Target, photoactive yellow protein: MEMIKFGQDDIENAMADMGDAQIDDLAFGAIQLDETGTILAYNAAEGELTGRSPQDVIGKNFFKDIAPCTDTEEFGGRFREGVANGDLNAMFEYVFDYQMQPTKVKVHMKRAITGDSYWIFVKRV

Starting antibody Fv, numbered sequentially along each chain: VH: QVQLQQSGPELVRPGVSVKISCKGSGYDITDAAIHWVKQSHAESLEWIGVITPFFDVTNYNQKFKDKATMTVDISSSTAYLELARLTSEDSAIYYCARKGFGLYGFLYWGQGTLVTVSS VL: DIVMTQTPKFLLVSAGDKVTITCKASQSVINVLTWYQQKPGQSPKLLIYYASKRHAGVPDRFTGSGYGTDFTFTISTVQAEDLAVYFCQQSISPPKTFGGGTKVEIK

The predicted pose of the binder on its target:
Amino acid sequence: MEMIKFGQDDIENAMADMGDAQIDDLAFGAIQLDETGTILAYNAAEGELTGRSPQDVIGKNFFKDIAPCTDTEEFGGRFREGVANGDLNAMFEYVFDYQMQPTKVKVHMKRAITGDSYWIFVKRV
Amino acid sequence: QVQLQQSGPELVRPGVSVKISCKGSGYDITDAAIHWVKQSHAESLEWIGVITPFFDVTNYNQKFKDKATMTVDISSSTAYLELARLTSEDSAIYYCARKGFGLYGFLYWGQGTLVTVSS
Amino acid sequence: DIVMTQTPKFLLVSAGDKVTITCKASQSVINVLTWYQQKPGQSPKLLIYYASKRHAGVPDRFTGSGYGTDFTFTISTVQAEDLAVYFCQQSISPPKTFGGGTKVEIK
């Protein structure tokens, strides 16, 4: 497997070619959401970062149930704007602190190539 | 069990507006987007747009942006489609629809609302 | 807009025949393609998602294949109850678009 780098320009194409096991092997967190914020995918690296089990969060709402600390203009607002525009590519820093130790991360939001879904990539800074 | 129940048929004169309802049950309406689809005849399905209640976001097919207005009342679990300045071209069956989990296609459909515009 | 060209528009077949319906996209939709069945007087019913995956409860005689722009839907041994209009739909980019439909009748 070629090393996929956080923030690389063509990451959405790389993700479209990956199976579940390859996504779990990424060195950074990967979360896939639908247009309502429902979690479609949640890889092992994100689970280690946040202390959450991937199978416990899939099907739940990211902003409403799993990470309500992200329901802010800085995070959720950027996602909402991406859904409204049908396109998303944003990179910024954030602090995750809901039911976990406060953790500063770098976030890359990108519209997935596969229709009505969106990637959130996360790495510790 | 997810169900989408639409309002009954409408027979209206040209130039007026109609508002169709779609009540969702068996799920929290903020957990899914509601799509609207027009069927003018048996072989013609057209996507009108989508409303995402949690974010209060709408996306319209450009063809319908001056014709259709989508809203939602979260407290009553009801989505609405309003069609303005009706003409005979607007006579159709209108469906609300919702995706299934992990699908990009519409697993759940309302029963359809027939709108007939007569002169 | 992505144009979905569906052929044929109409099929008259005998029970037991193989039905083949094609759907061609004006640009790649990868595998983000859905097939629906709409029986007379009913709402559309999802049969195939991701171009080739059968939804739960859909009989094995219904299959889908394809990737990119060229997609095929097959009924291996058509039955009287399969009388319907069949549609493809792409969901890779808005506006979501449907094929023009294929009416299948059983003589």

All structures and changes in binding described here come from computation, not from measurement.

Trial 1, heavy-chain K99Q + light-chain V32I, scores far below the starting design, its parent. K99 forms salt bridges with target E35 and D116, which the neutral glutamine only grazes. Light-chain position 32 rests on target T114 with either side chain, so the lost positive charge is the likelier cause.

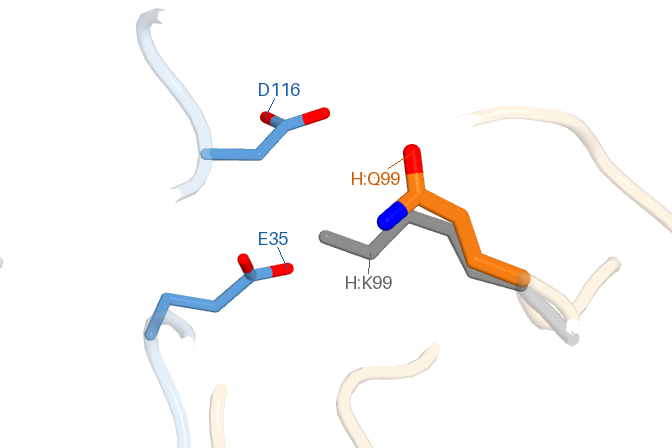
Heavy-chain K99Q beside target E35 and D116, with the old side chain gray, the new one orange and target residues blue. Dashes in these pictures mark polar contacts in a single prediction; a bond that most other predictions lack is treated as absent in the text.

Trial 2, heavy-chain F54E + K99N, is strongly disfavored by the calculation. The variant cannot be placed reliably, so its contacts are unknown. It gives up both the lysine's charge and a ring that lies against target F63 and K64, and either loss could matter.

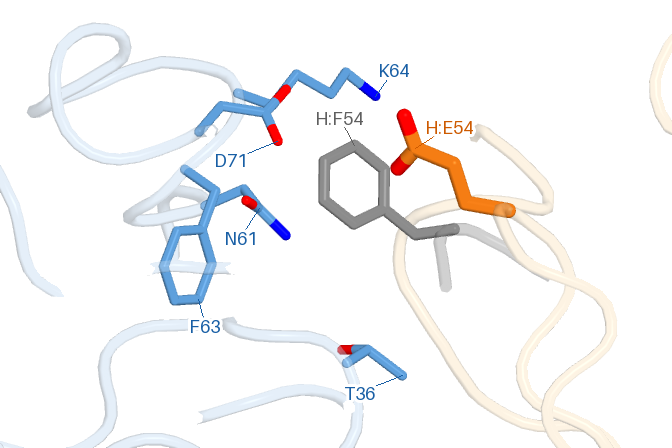
Heavy-chain F54E, overlaid on the parent's pose, near target F63, K64 and D71.

In trial 3, heavy-chain T52I + Y104R, predicted affinity increases greatly, and this becomes the parent. Isoleucine keeps the threonine's contacts with target E35 and T36 while offering more nonpolar surface. Arginine finds no lasting contact, where tyrosine hydrogen-bonds to target T114 and S117. Heavy-chain L103 now settles against target L40 and D116, and heavy-chain K99 loses its bridge to target E35. Better packing may outweigh the lost polar contacts, but neither substitution can be credited alone.

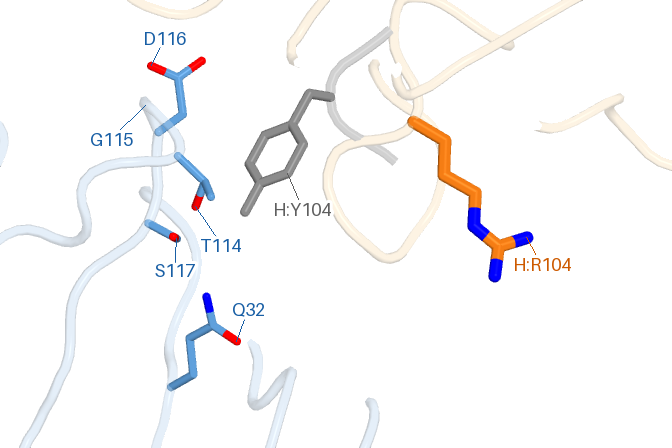
Heavy-chain Y104R with target T114, G115, D116 and S117.

Trial 4, heavy-chain F54D + light-chain V32S, is predicted to impair binding severely. Aspartate leaves target F63 and hardly reaches K64, while serine keeps little of the valine's contact with target T114. The salt bridge from heavy-chain D28 to target K64 also disappears. Small polar side chains seem poor replacements for this nonpolar packing.

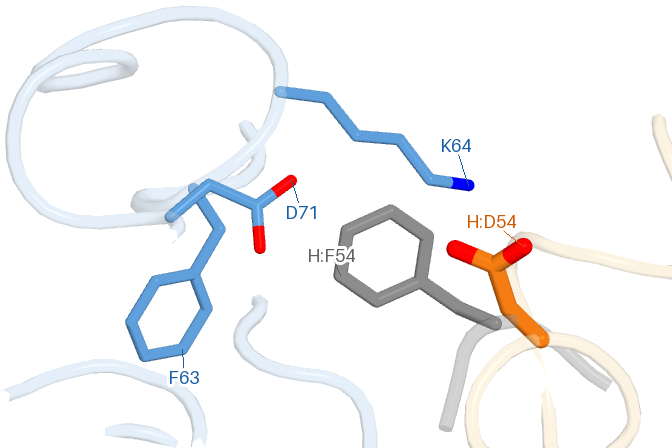
Heavy-chain F54D with target F63, K64 and D71.

With heavy-chain F55V in trial 5, predicted affinity decreases sharply. The phenylalanine sits among target T36, F63, F79 and R80, whereas valine lies against R80 and V83. Neighboring heavy-chain F54 takes over some of the vacated contacts but leaves target K64. This single substitution suggests that a large ring is needed to reach the target's aromatic residues.

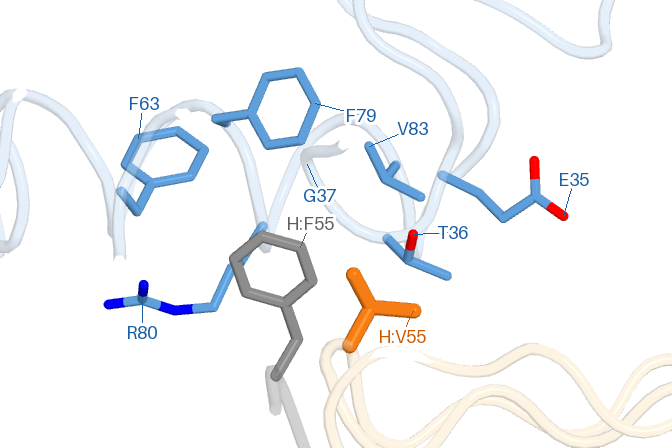
Heavy-chain F55V among target T36, F63, F79, R80 and V83.

Trial 6 combines heavy-chain D31Q + F55Q + N59I + light-chain I92W and scores far below the parent. No dependable model of the complex emerges. Removing the F55 ring is a plausible cause, as is losing the charge that pairs D31 with target K64, but the effects cannot be separated.

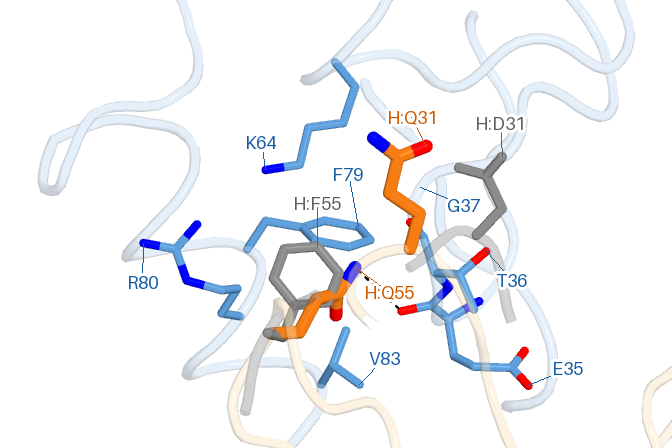
Heavy-chain F55Q + D31Q with target T36, K64, F79 and R80.

Light-chain P94R, in trial 7, leaves predicted affinity essentially unchanged, and the parent stays. Proline has no persistent contact, while arginine forms a salt bridge with target E35 and a hydrogen bond to the V83 backbone. Heavy-chain N59 also gains a bond to the backbone of target A84. The cost of desolvating and ordering an arginine may cancel these gains.

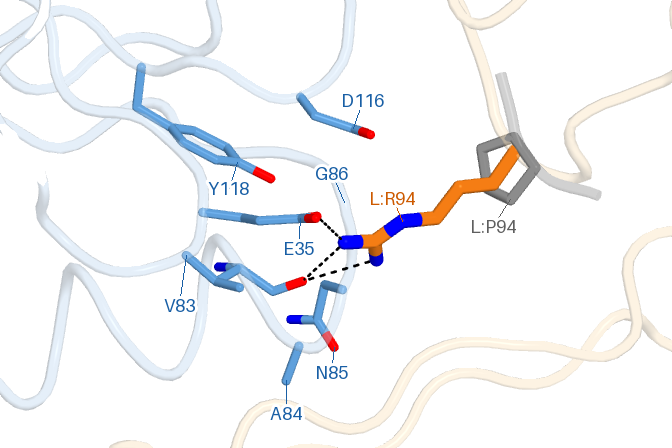
Light-chain P94R with target E35, V83 and A84.

Trial 8, heavy-chain F54L + light-chain H55N + S93E + P94R, is favored by the calculation and becomes the parent. Leucine keeps the packing against target K64 but not F63, so a ring is dispensable here. Light-chain position 55 has no stable contact before or after, E93 newly brushes target R111, and R94 repeats its trial 7 contacts. Since P94R alone is neutral, the gain presumably involves the other substitutions, perhaps through attraction between E93 and the target arginine.

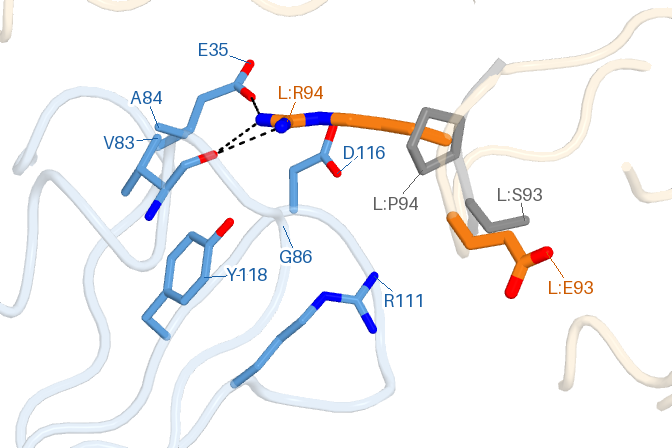
Light-chain S93E + P94R with target E35, V83 and R111.

Predicted affinity decreases in trial 9, heavy-chain D31S + F101N. Serine trades the salt bridge with target K64 for a glancing contact with T36. The F101 ring covers target T38, L40, I58 and G59, and asparagine holds none of them. Either loss could account for the decline.

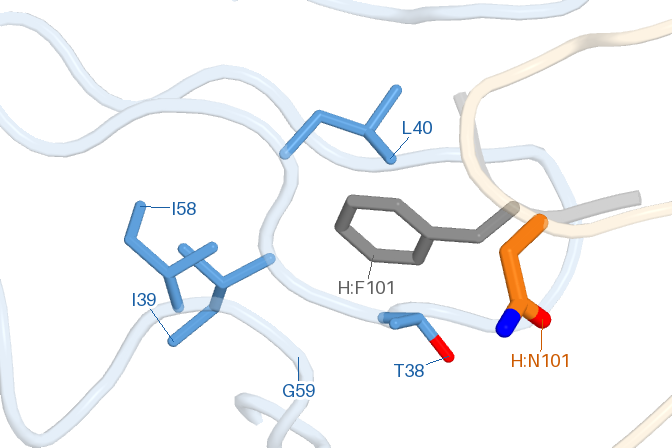
Heavy-chain F101N with target T38, L40, I58 and G59.

Trial 10, heavy-chain T30I + V50A + F55I + G102S, is heavily disfavored by the calculation. Like valine earlier, I55 lies against target R80 and V83 and misses F63 and F79. I30 loses the hydrogen bond to target K64, A50 loses a faint contact with target E35, and position 102 still only skims target L40. The bridge from light-chain R94 to target E35 also breaks. Given trial 5, the missing ring is the leading suspect.

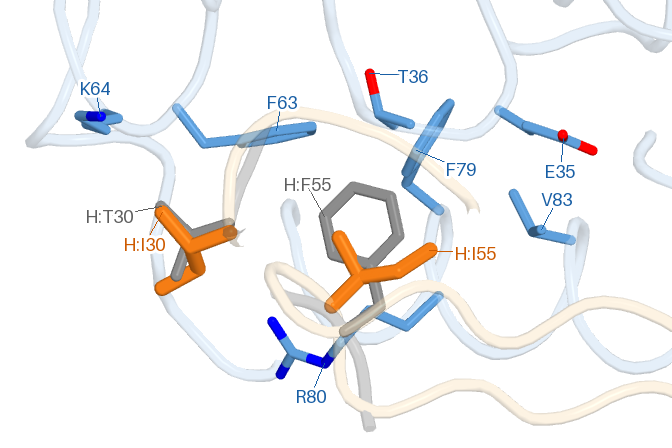
Heavy-chain T30I + F55I with target F63, K64, F79 and R80.

Trial 11, light-chain I92V, scores about level with the parent and is not kept. This position hydrogen-bonds to target R111 through its own backbone, and the bond survives, which probably explains why trimming the side chain matters little.

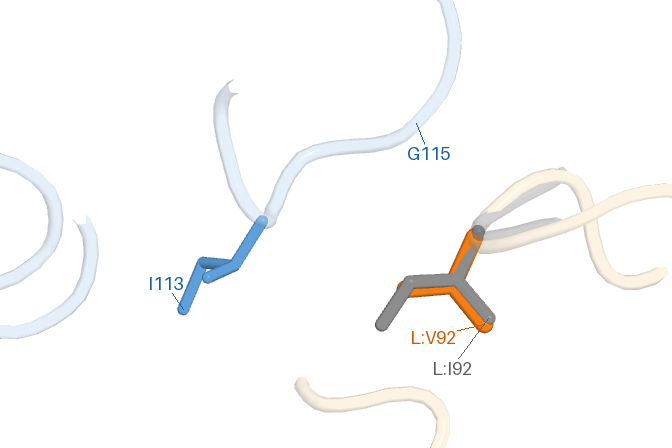
Light-chain I92V near target I113 and G115.

Heavy-chain I52L + light-chain I92V, in trial 12, is predicted to impair binding. Because I92V alone is neutral, I52L is probably responsible. Leucine still meets target E35 and T36, and V92 keeps its backbone bond, so the contacts do not explain the drop. The branching of isoleucine may simply fit better.

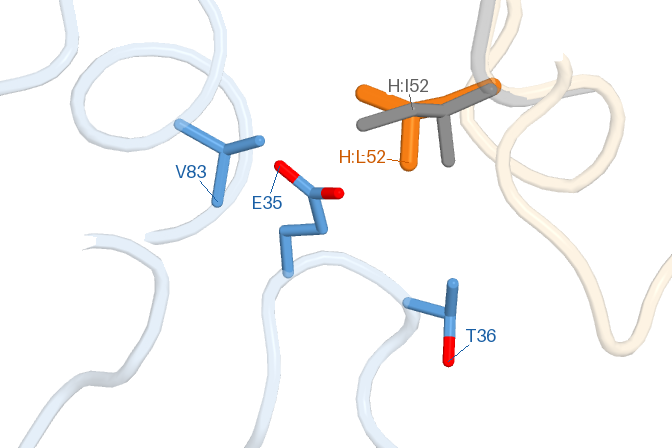
Heavy-chain I52L with target E35, T36 and V83.

In trial 13, light-chain Y50N, predicted affinity holds roughly steady, and the parent is retained. Neither side chain engages the target consistently. Heavy-chain L103 slips away from target D116 at no evident cost.

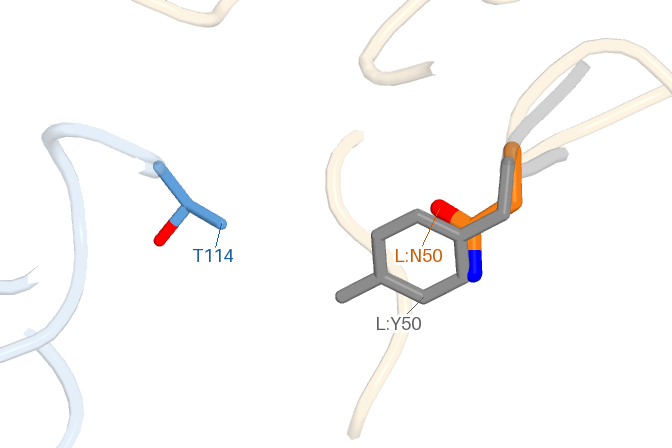
Light-chain Y50N with target T114.

Trial 14, heavy-chain A32D + L54M, scores far below the parent. Position 32 still grazes target T36, and methionine lies against target K64 as leucine does. Elsewhere, heavy-chain T30 loses its hydrogen bond to target K64, and heavy-chain L103 its contact with target S117. These changes seem modest for so large a drop. An unpaired charge at position 32 may contribute, though it is not tested alone.

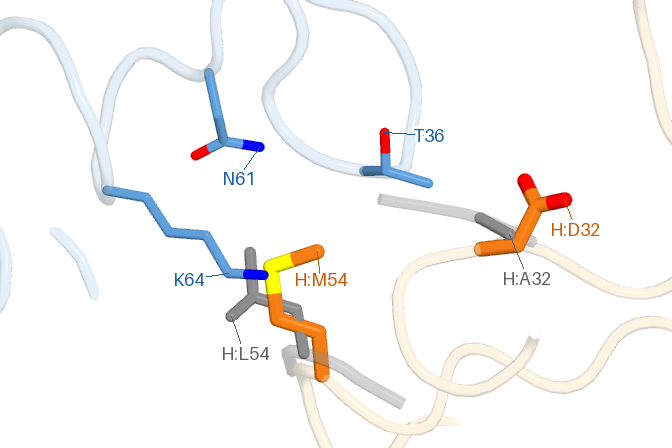
Heavy-chain A32D + L54M with target T36, N61 and K64.

Trial 15, heavy-chain N59I, is predicted to improve binding and is kept. A hydrogen bond to the backbone of target A84 gives way to packing against the same residue, and light-chain R94 loses its bridge to target E35. Covering the alanine with a nonpolar side chain appears worth more than these polar contacts. In trial 6, the accompanying substitutions may have masked this benefit.

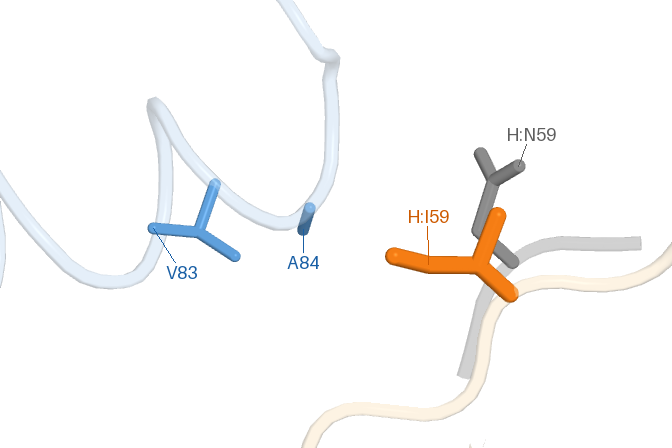
Heavy-chain N59I with target V83 and A84.

The best design comes from trial 15 and scores far above the start. It carries heavy-chain T52I + F54L + N59I + Y104R and light-chain H55N + S93E + P94R.

Its sequence: VH: QVQLQQSGPELVRPGVSVKISCKGSGYDITDAAIHWVKQSHAESLEWIGVIIPLFDVTIYNQKFKDKATMTVDISSSTAYLELARLTSEDSAIYYCARKGFGLRGFLYWGQGTLVTVSS VL: DIVMTQTPKFLLVSAGDKVTITCKASQSVINVLTWYQQKPGQSPKLLIYYASKRNAGVPDRFTGSGYGTDFTFTISTVQAEDLAVYFCQQSIERPKTFGGGTKVEIK

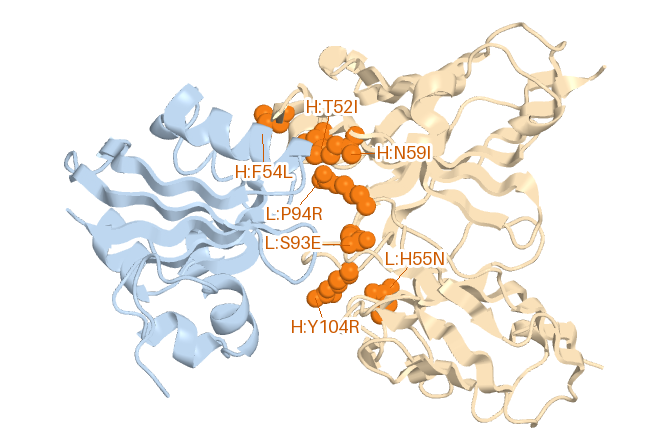
The whole final complex, with the target pale blue, the binder pale orange and side chains that differ from the start as orange spheres.

Against this target, the predictions favor a nonpolar core in the second heavy-chain CDR. The clearest requirement is heavy-chain F55, whose ring reaches target F63 and F79. Around it, isoleucine suits heavy-chain position 59, over target A84, and probably position 52, against target E35 and T36, while leucine suffices at 54. Heavy-chain F101 and L103 provide a second nonpolar patch around target L40.

The favored designs also keep complementary polar groups: heavy-chain D28, T30 and D31 around target K64, and heavy-chain K99 and light-chain K96 at target D116. Light-chain position 92 bonds through its backbone and accepts valine, and light-chain position 50 tolerates asparagine.

The calculations argue most directly against a smaller side chain at heavy-chain position 55. On evidence from combined substitutions only, they also disfavor acids at heavy-chain 32 or 54, a neutral residue at 99 and a small polar one at 101. An added salt bridge or hydrogen bond does not by itself ensure higher predicted affinity, so well-fitted nonpolar packing is the better first choice.